# Reading a nanobody–aldolase interface, mutant by mutant

The target is an aldolase from Alphaproteobacteria, possibly just one domain of the protein. Its site is a mostly helical surface, with greasy side chains set among polar and charged ones.

Target sequence: MKDTSASSGAPAWCIDVDTRDNVIARRNILAALWAGRLMGLSDVTITTYAVEVHLADCEVRGDMVVVEKLTRDLNDRGLPIPAEVVHEKLCSFHREALLQTHTTD

The binder is a 116-residue nanobody, starting from: QVQLQESGGGLVQAGGSLRLSCVASGRTFSDDDMVWFRQAPGKERKFVAAIDDESTDYAESVKGRFTISRDNAKNTVHLQMNSLKPEDTAVYYCHSLNLSTLRFYWGKGTQVTVSS

Predicted complex (target, then binder):
């Protein structure tokens, strides 16, 4: 009987009300903060960017979406970091996120 | 438990006003960045407005019409929405992010419907 509206296109892990243990979300935030700082984003703007990077992953599953977004955004700001390097950074942040969620819980 | 609870949504005629509230519990959110997003049917969640300690930012589509504010004594963030248009119809979500701990939370959303 309880219909909790699981009909959204985004995966449930992305939009849960308590995502503190979400490794992928944490990885995406870490990667977005890294890229945002390189682009000179600060204050509430870098926060907005980080959330938007994570939401992009929620819309289309996969690391490729995040890598493509970060690479494009960096390039638009004059930072043409190769997608391969961005992907390696994302993998590094994934490992970091695993450690952070494992130890903080 | 940490929770964000939105309220203040409803049905309003175009040109009208609504004030949304997001009350946080389970911890103090005065050090968090707080953001409103909205999601129209069949669309992606879109940024609306954000506030940290001293700065605010707004989506271009709402500048001059919406005002974000926070009341740290009540652990609450508000979104004052004036001059509402049918295209403002959406579920409005409150979001918090702490940049020191990298923890974030979503509220469950509140429906805003603007009729012509």
């Amino acid at each position: 009987m309880k219909d909790t509206s699981a009909s959204s296109g985004a995966p449930a892990w992305c939009i849960d009300v308590d995502t503190r243990d979400n490794v992928i979300a944490r990885r995406n935030i870490l990667a977005a903060l890294w890229a945002g700082r390189l682009m000179g984003l600060s204050d509430v703007t870098i926060t907005t960017y980080a959330v938007e990077v994570h939401l992009a992953d929620c819309e289309v599953r996969g690391d490729m979406v995040v890598v493509e977004k970060l690479t494009r955004d960096l390039n638009d700001r004059g930072l043409p970091i190769p997608a391969e390097v961005v992907h390696e950074k994302l993998c590094s942040f994934h490992r970091e996120a695993l450690l952070q969620t494992h130890t903080t819980d | 438990q940490v929770q964000l609870q939105e309220s203040g949504g409803g049905l309003v005629q175009a040109g009208g006003s609504l004030r949304l509230s997001c009350v946080a519990s389970g911890r103090t959110f005065s050090d968090d960045d707080m953001v409103w997003f909205r999601q129209a049917p069949g669309k992606e969640r879109k940024f609306v407005a954000a506030i940290d300690d001293e700065s605010t930012d707004y989506a271009e589509s709402v500048k001059g019409r919406f005002t974000i504010s926070r009341d740290n004594a009540k652990n609450t963030v508000h979104l004052q929405m004036n001059s509402l248009k049918p295209e403002d119809t959406a579920v409005y979500y409150c979001h918090s992010l702490n940049l020191s701990t990298l923890r974030f939370y979503w509220g469950k959303g509140t429906q805003v419907t603007v009729s012509s």

Numbering runs sequentially along each chain, not by an antibody scheme. All structures and binding outcomes here are computed predictions, and none comes from an experiment. Every substitution is in the binder, and each mutant is compared with the parent sequence, the best design so far.

## 1. E54T + T56I + F104L

In CDR2, E54 has no steady contact and T56 grazes target V44. In CDR3, F104 packs on target T19, A25 and I29, and its backbone hydrogen-bonds to T19. Does binding rise after E54T + T56I + F104L?

Result: Yes, predicted binding rises, and this mutant becomes the parent sequence. L104 packs on target I29 and H54. Binder S55 gains packing on target D43 and a hydrogen bond to the V44 backbone, while binder D52 no longer sits close to the like-charged D43. Better seating of either loop could explain the gain, so no single substitution gets the credit.

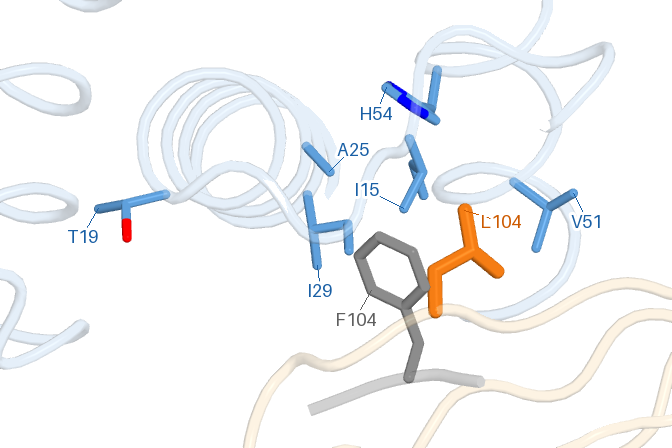
F104L near target T19, A25, I29 and H54, with the old side chain gray, the new one orange and target residues blue. Throughout, dashed lines are the polar contacts of just the one model drawn; the discussion ignores those that don't recur across predictions.

## 2. I51V + D57I + L97Q

In CDR2, I51 brushes target V44 and D57 hydrogen-bonds to target T45. CDR3's L97 packs on target I29 and T47. If only improvements are worth keeping, does I51V + D57I + L97Q qualify?

Result: It doesn't; predicted binding drops sharply, and no reliable bound structure emerges. A polar glutamine against greasy I29 or the loss of D57's bond may be responsible, but the causes can't be separated.

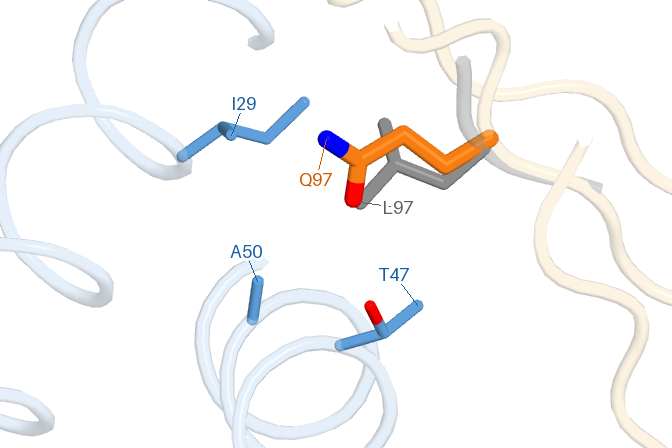
L97Q, with the mutant laid onto the parent's pose, near target I29, T47 and A50.

## 3. D33E + L97I + L99I

CDR1's D33 packs on and hydrogen-bonds to target T47. In CDR3, L97 touches target I29 and T47, and L99 touches target L33. Is D33E + L97I + L99I neutral for binding?

Result: No, it is predicted to be very detrimental, with no trustworthy placement on the target. Each substitution keeps its chemical class, which suggests that length or branching matters somewhere among these positions.

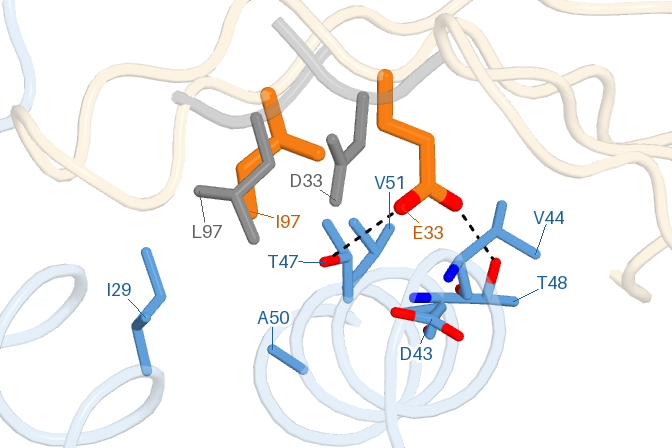
D33E and L97I near target I29, V44 and T47.

## 4. L99Y

L99 rests against target L33. Were the binder to carry L99Y, how would it fare?

Result: Likely far worse than the parent sequence. Tyrosine keeps L33 and adds packing and hydrogen bonds to target T47, but binder S55 loses its bond to target V44, and binder D52 nears target D43 again. The ring may nudge the whole binder out of register, a cost that new hydrogen bonds don't repay.

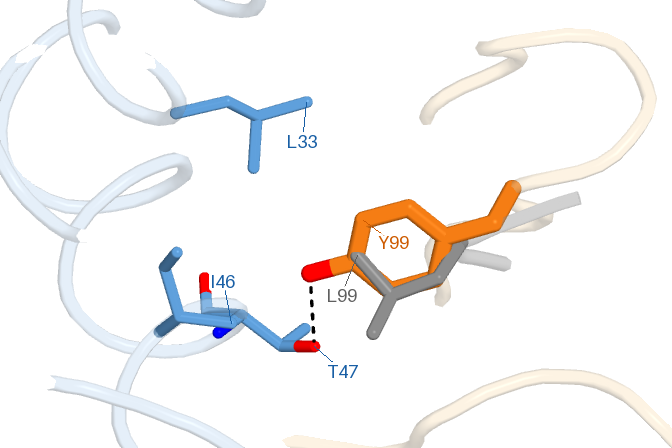
L99Y beside target L33, I46 and T47.

## 5. R103E

CDR3's R103 only skims target R26. How would R103E change the binder's engagement?

Result: Predicted engagement is about unchanged, so the parent stays. E103 finds no lasting partner. Reversing a charge near an arginine looks attractive, but this position is probably too peripheral to benefit.

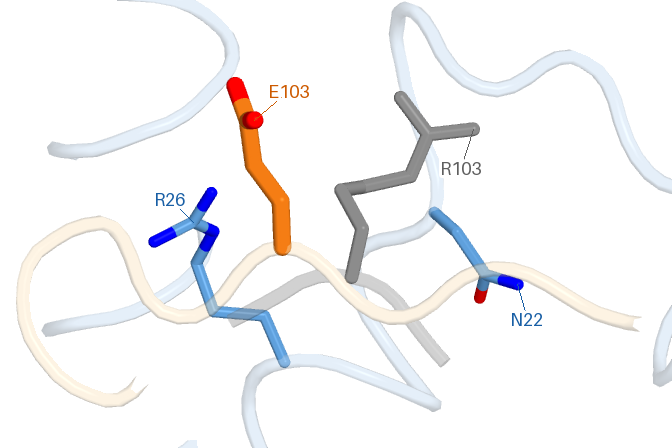
R103E near target N22 and R26.

## 6. I51W

CDR2's I51 makes glancing contact with target V44. Does binding rise after I51W?

Result: No, predicted binding falls. Tryptophan touches V44 no more than isoleucine does, and binder S55 loses its hold on target D43 and V44. The extra bulk may displace the loop.

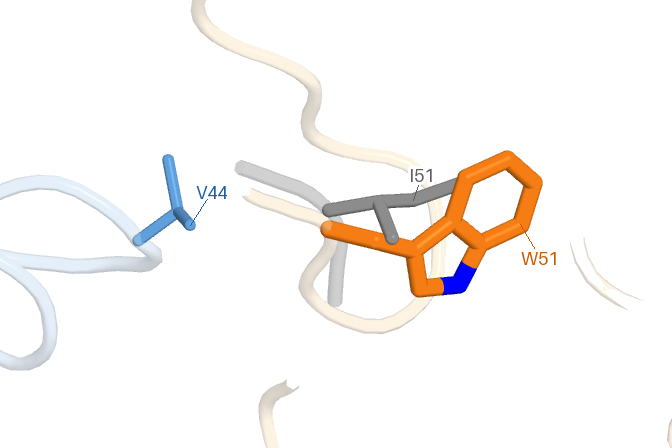
I51W near target V44.

## 7. H95I

H95, at the base of CDR3, packs on target V51 and L55. Does H95I qualify as an improvement?

Result: It doesn't; predicted binding is flat. I95 keeps V51 but not L55, and binder L104 loses target H54. A greasier side chain may offset the lost packing.

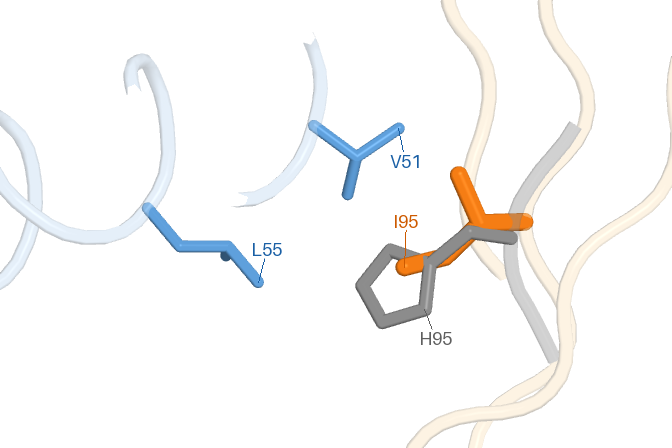
H95I beside target V51 and L55.

## 8. D52G

CDR2's D52 packs on target V44 and hydrogen-bonds to its backbone. Is D52G a neutral change?

Result: No, it is predicted to be beneficial, and this mutant becomes the parent sequence. Glycine hardly reaches V44, and binder S55's bond to that residue goes too. Lost contacts don't explain a gain, but removing a side chain may ease crowding, and it takes an acid out of the neighborhood of target D43.

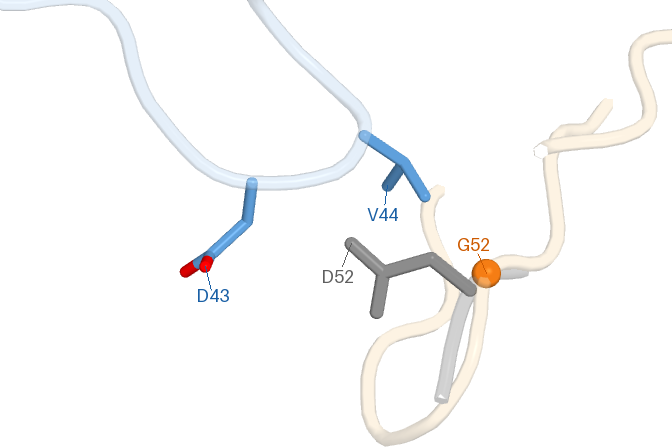
D52G near target D43 and V44.

## 9. G52E

G52 lies just within reach of target V44. How would a binder carrying G52E compare with the parent sequence?

Result: It would likely bind far worse. The glutamate presses on target D43 and V44, putting two negative charges close together, and binder S55 loses its packing on D43. Repulsion and crowding probably both contribute.

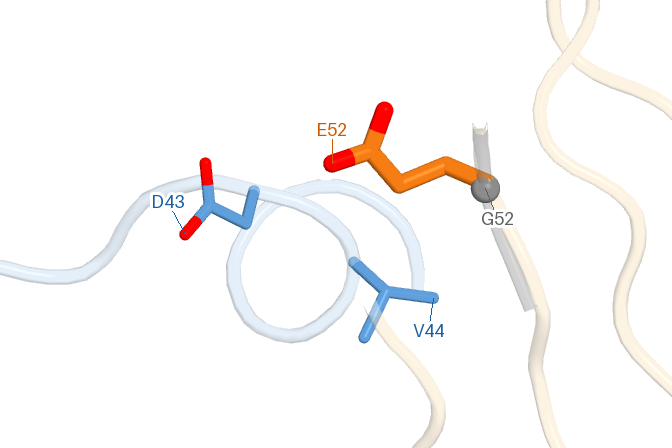
G52E against target D43 and V44.

## 10. T28S + L102I + R103E

CDR1's T28 has no regular contact. In CDR3, L102 packs on target R26 and L30, and R103 sits near the like-charged R26. What does T28S + L102I + R103E do to engagement?

Result: It leaves predicted engagement about the same. I102 adds target I29, E103 grazes target T19 and R20, and S28 stays clear. This edge of the interface seems tolerant.

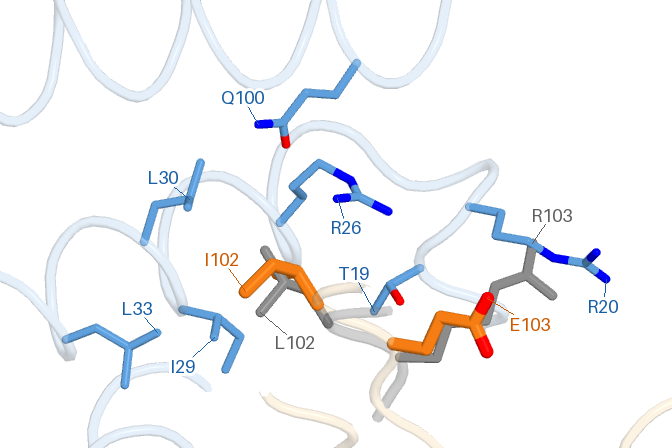
L102I and R103E near target T19, R20, R26, I29 and L30.

## 11. F29I

CDR1's F29 has no persistent contact with the target. Does binding rise after F29I?

Result: No, predicted binding stays flat. The isoleucine finds no partner either, presumably because the position lies outside the interface.

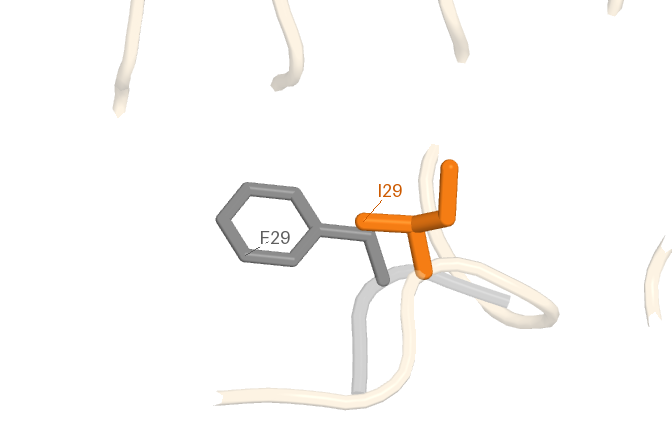
F29I, with no target residue close enough to draw.

## 12. G52R + I56A + D57S

In CDR2, G52, I56 and D57 all lightly touch target V44, and D57 also brushes target T45. Does G52R + I56A + D57S earn a place as an improvement?

Result: It doesn't; predicted binding goes down. R52 packs on target D43 and V44 and hydrogen-bonds to the D43 backbone, but binder S55 loses D43 and A56 falls out of contact. Position 52 may be short of room whatever the charge, though the other substitutions could share the blame.

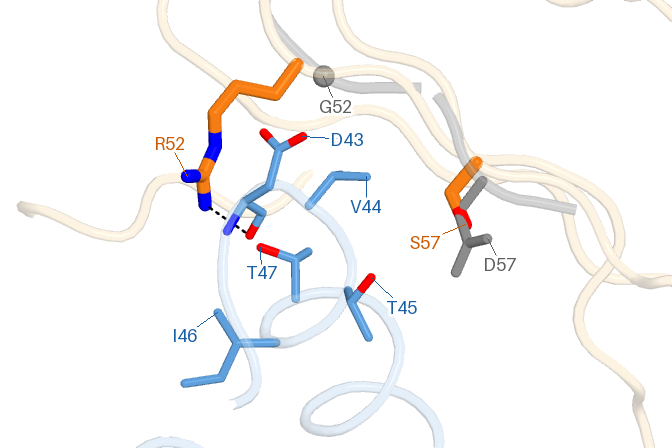
G52R and D57S near target D43, V44 and T45.

## 13. D57F + L99M + T101I

D57 grazes target V44 and T45, L99 packs on target L33, and the backbone of CDR3's T101 bonds to target R26. Is D57F + L99M + T101I neutral?

Result: No, it is predicted to be detrimental. F57 packs on T45, while M99 and I101 keep the old contacts. However, binder L97 loses target I29 and binder L102 loses target R26, so CDR3 may sit less snugly. Which substitution causes this is unclear.

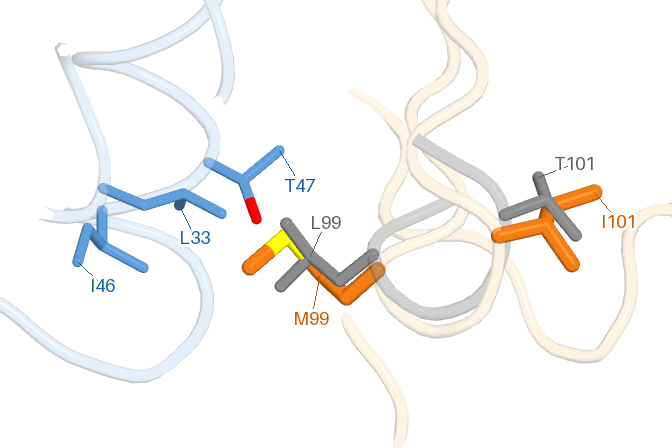
L99M and T101I near target L33, I46 and T47.

## 14. D33F

D33 holds target T47 through packing and a hydrogen bond. How would the binder fare with D33F?

Result: Likely worse than the parent sequence. The ring spreads over target D43, V44 and T47 but cannot make the hydrogen bond, and binder S55 loses D43. A short polar side chain appears to suit this spot better.

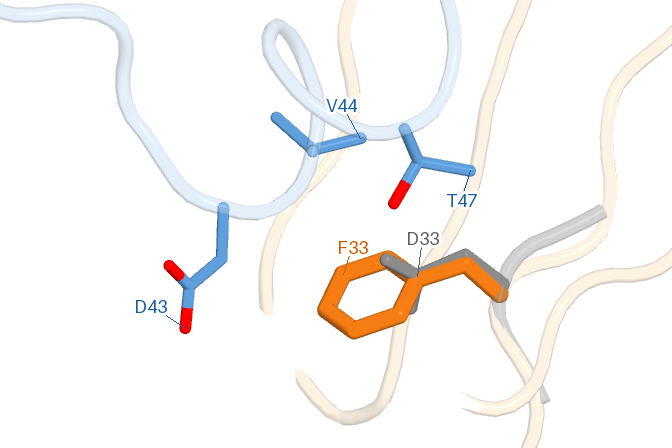
D33F beside target D43, V44 and T47.

## 15. L104H

L104 packs on target I29 and H54. How would L104H change engagement?

Result: It weakens predicted engagement. Histidine leaves both partners for target T19 and A25, hydrogen-bonding to T19, much as the original phenylalanine does. Leucine's nonpolar packing seems to be worth more than those bonds.

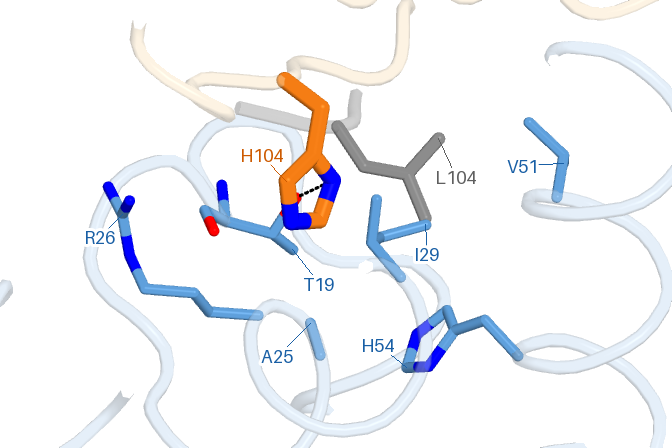
L104H near target T19, A25, I29 and H54.

## 16. D57T

D57 sits at the fringe of target V44 and T45. Does binding rise after D57T?

Result: No, predicted binding falls. T57 packs on V44, and binder D33 gains V44 too. These added contacts don't account for the decline.

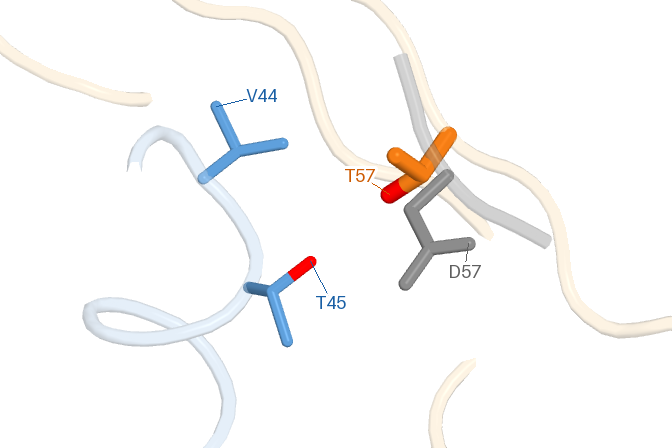
D57T near target V44 and T45.

## 17. F29I + M34I + L102I

CDR1's F29 and M34 have no steady contacts, while L102 packs on target R26 and L30. Does F29I + M34I + L102I qualify as an improvement?

Result: It doesn't; predicted binding is flat. I102 again adds target I29, binder V35 picks up target T48, and the CDR1 isoleucines stay out of contact. The extra packing apparently counts for little.

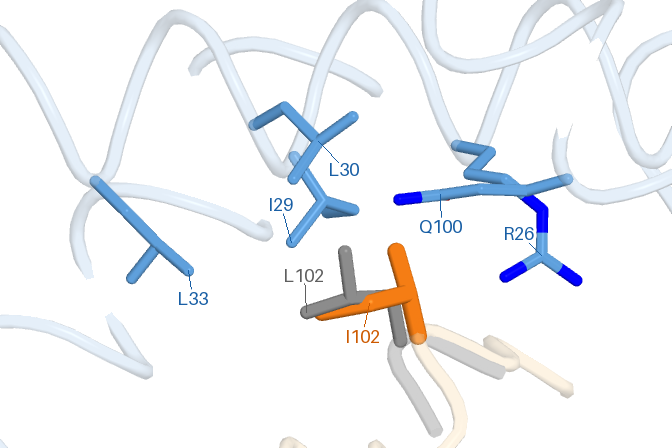
L102I near target R26, I29 and L30.

## What this target wants

The best design is mutant 8, carrying D52G + E54T + T56I + F104L. It is predicted to bind far better than the starting design, with a confidently modelled interface.

Final sequence: QVQLQESGGGLVQAGGSLRLSCVASGRTFSDDDMVWFRQAPGKERKFVAAIGDTSIDYAESVKGRFTISRDNAKNTVHLQMNSLKPEDTAVYYCHSLNLSTLRLYWGKGTQVTVSS

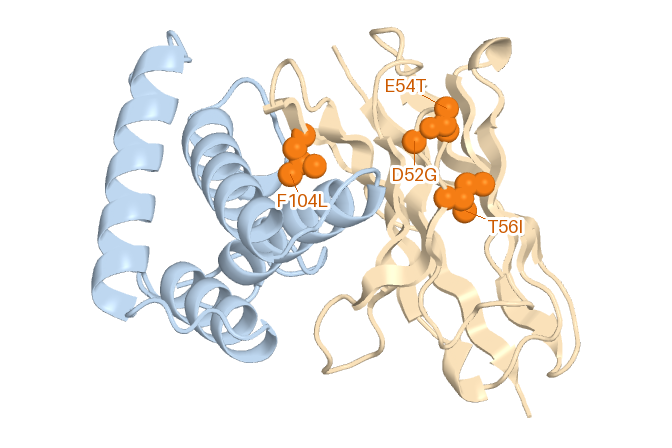
The final complex, with the target pale blue, the binder pale orange and side chains that differ from the start as orange spheres.

The predictions favor leucines in CDR3: L97 on target I29 and T47, L99 on target L33, and L104 on target I29 and H54. Position 102 covers target R26 and L30 with either leucine or isoleucine, and position 95 covers target V51 with histidine or isoleucine. Framework residues F37, R45, F47 and W106, never varied here, extend the interface across target C14, T48, V51, L55 and C58.

Around target D43 to T47, the predictions favor small side chains: D33 bonded to T47, glycine at 52, and S55 resting on D43. They also favor keeping D57, since every mutant that replaces it fares worse.

They argue against an acid at binder position 52, bulky rings at 33, 51 or 99, and histidine at 104, while the substitutions tried at 28, 29, 34 and 103 make little difference. On this surface, extra contacts alone are a poor guide to predicted binding.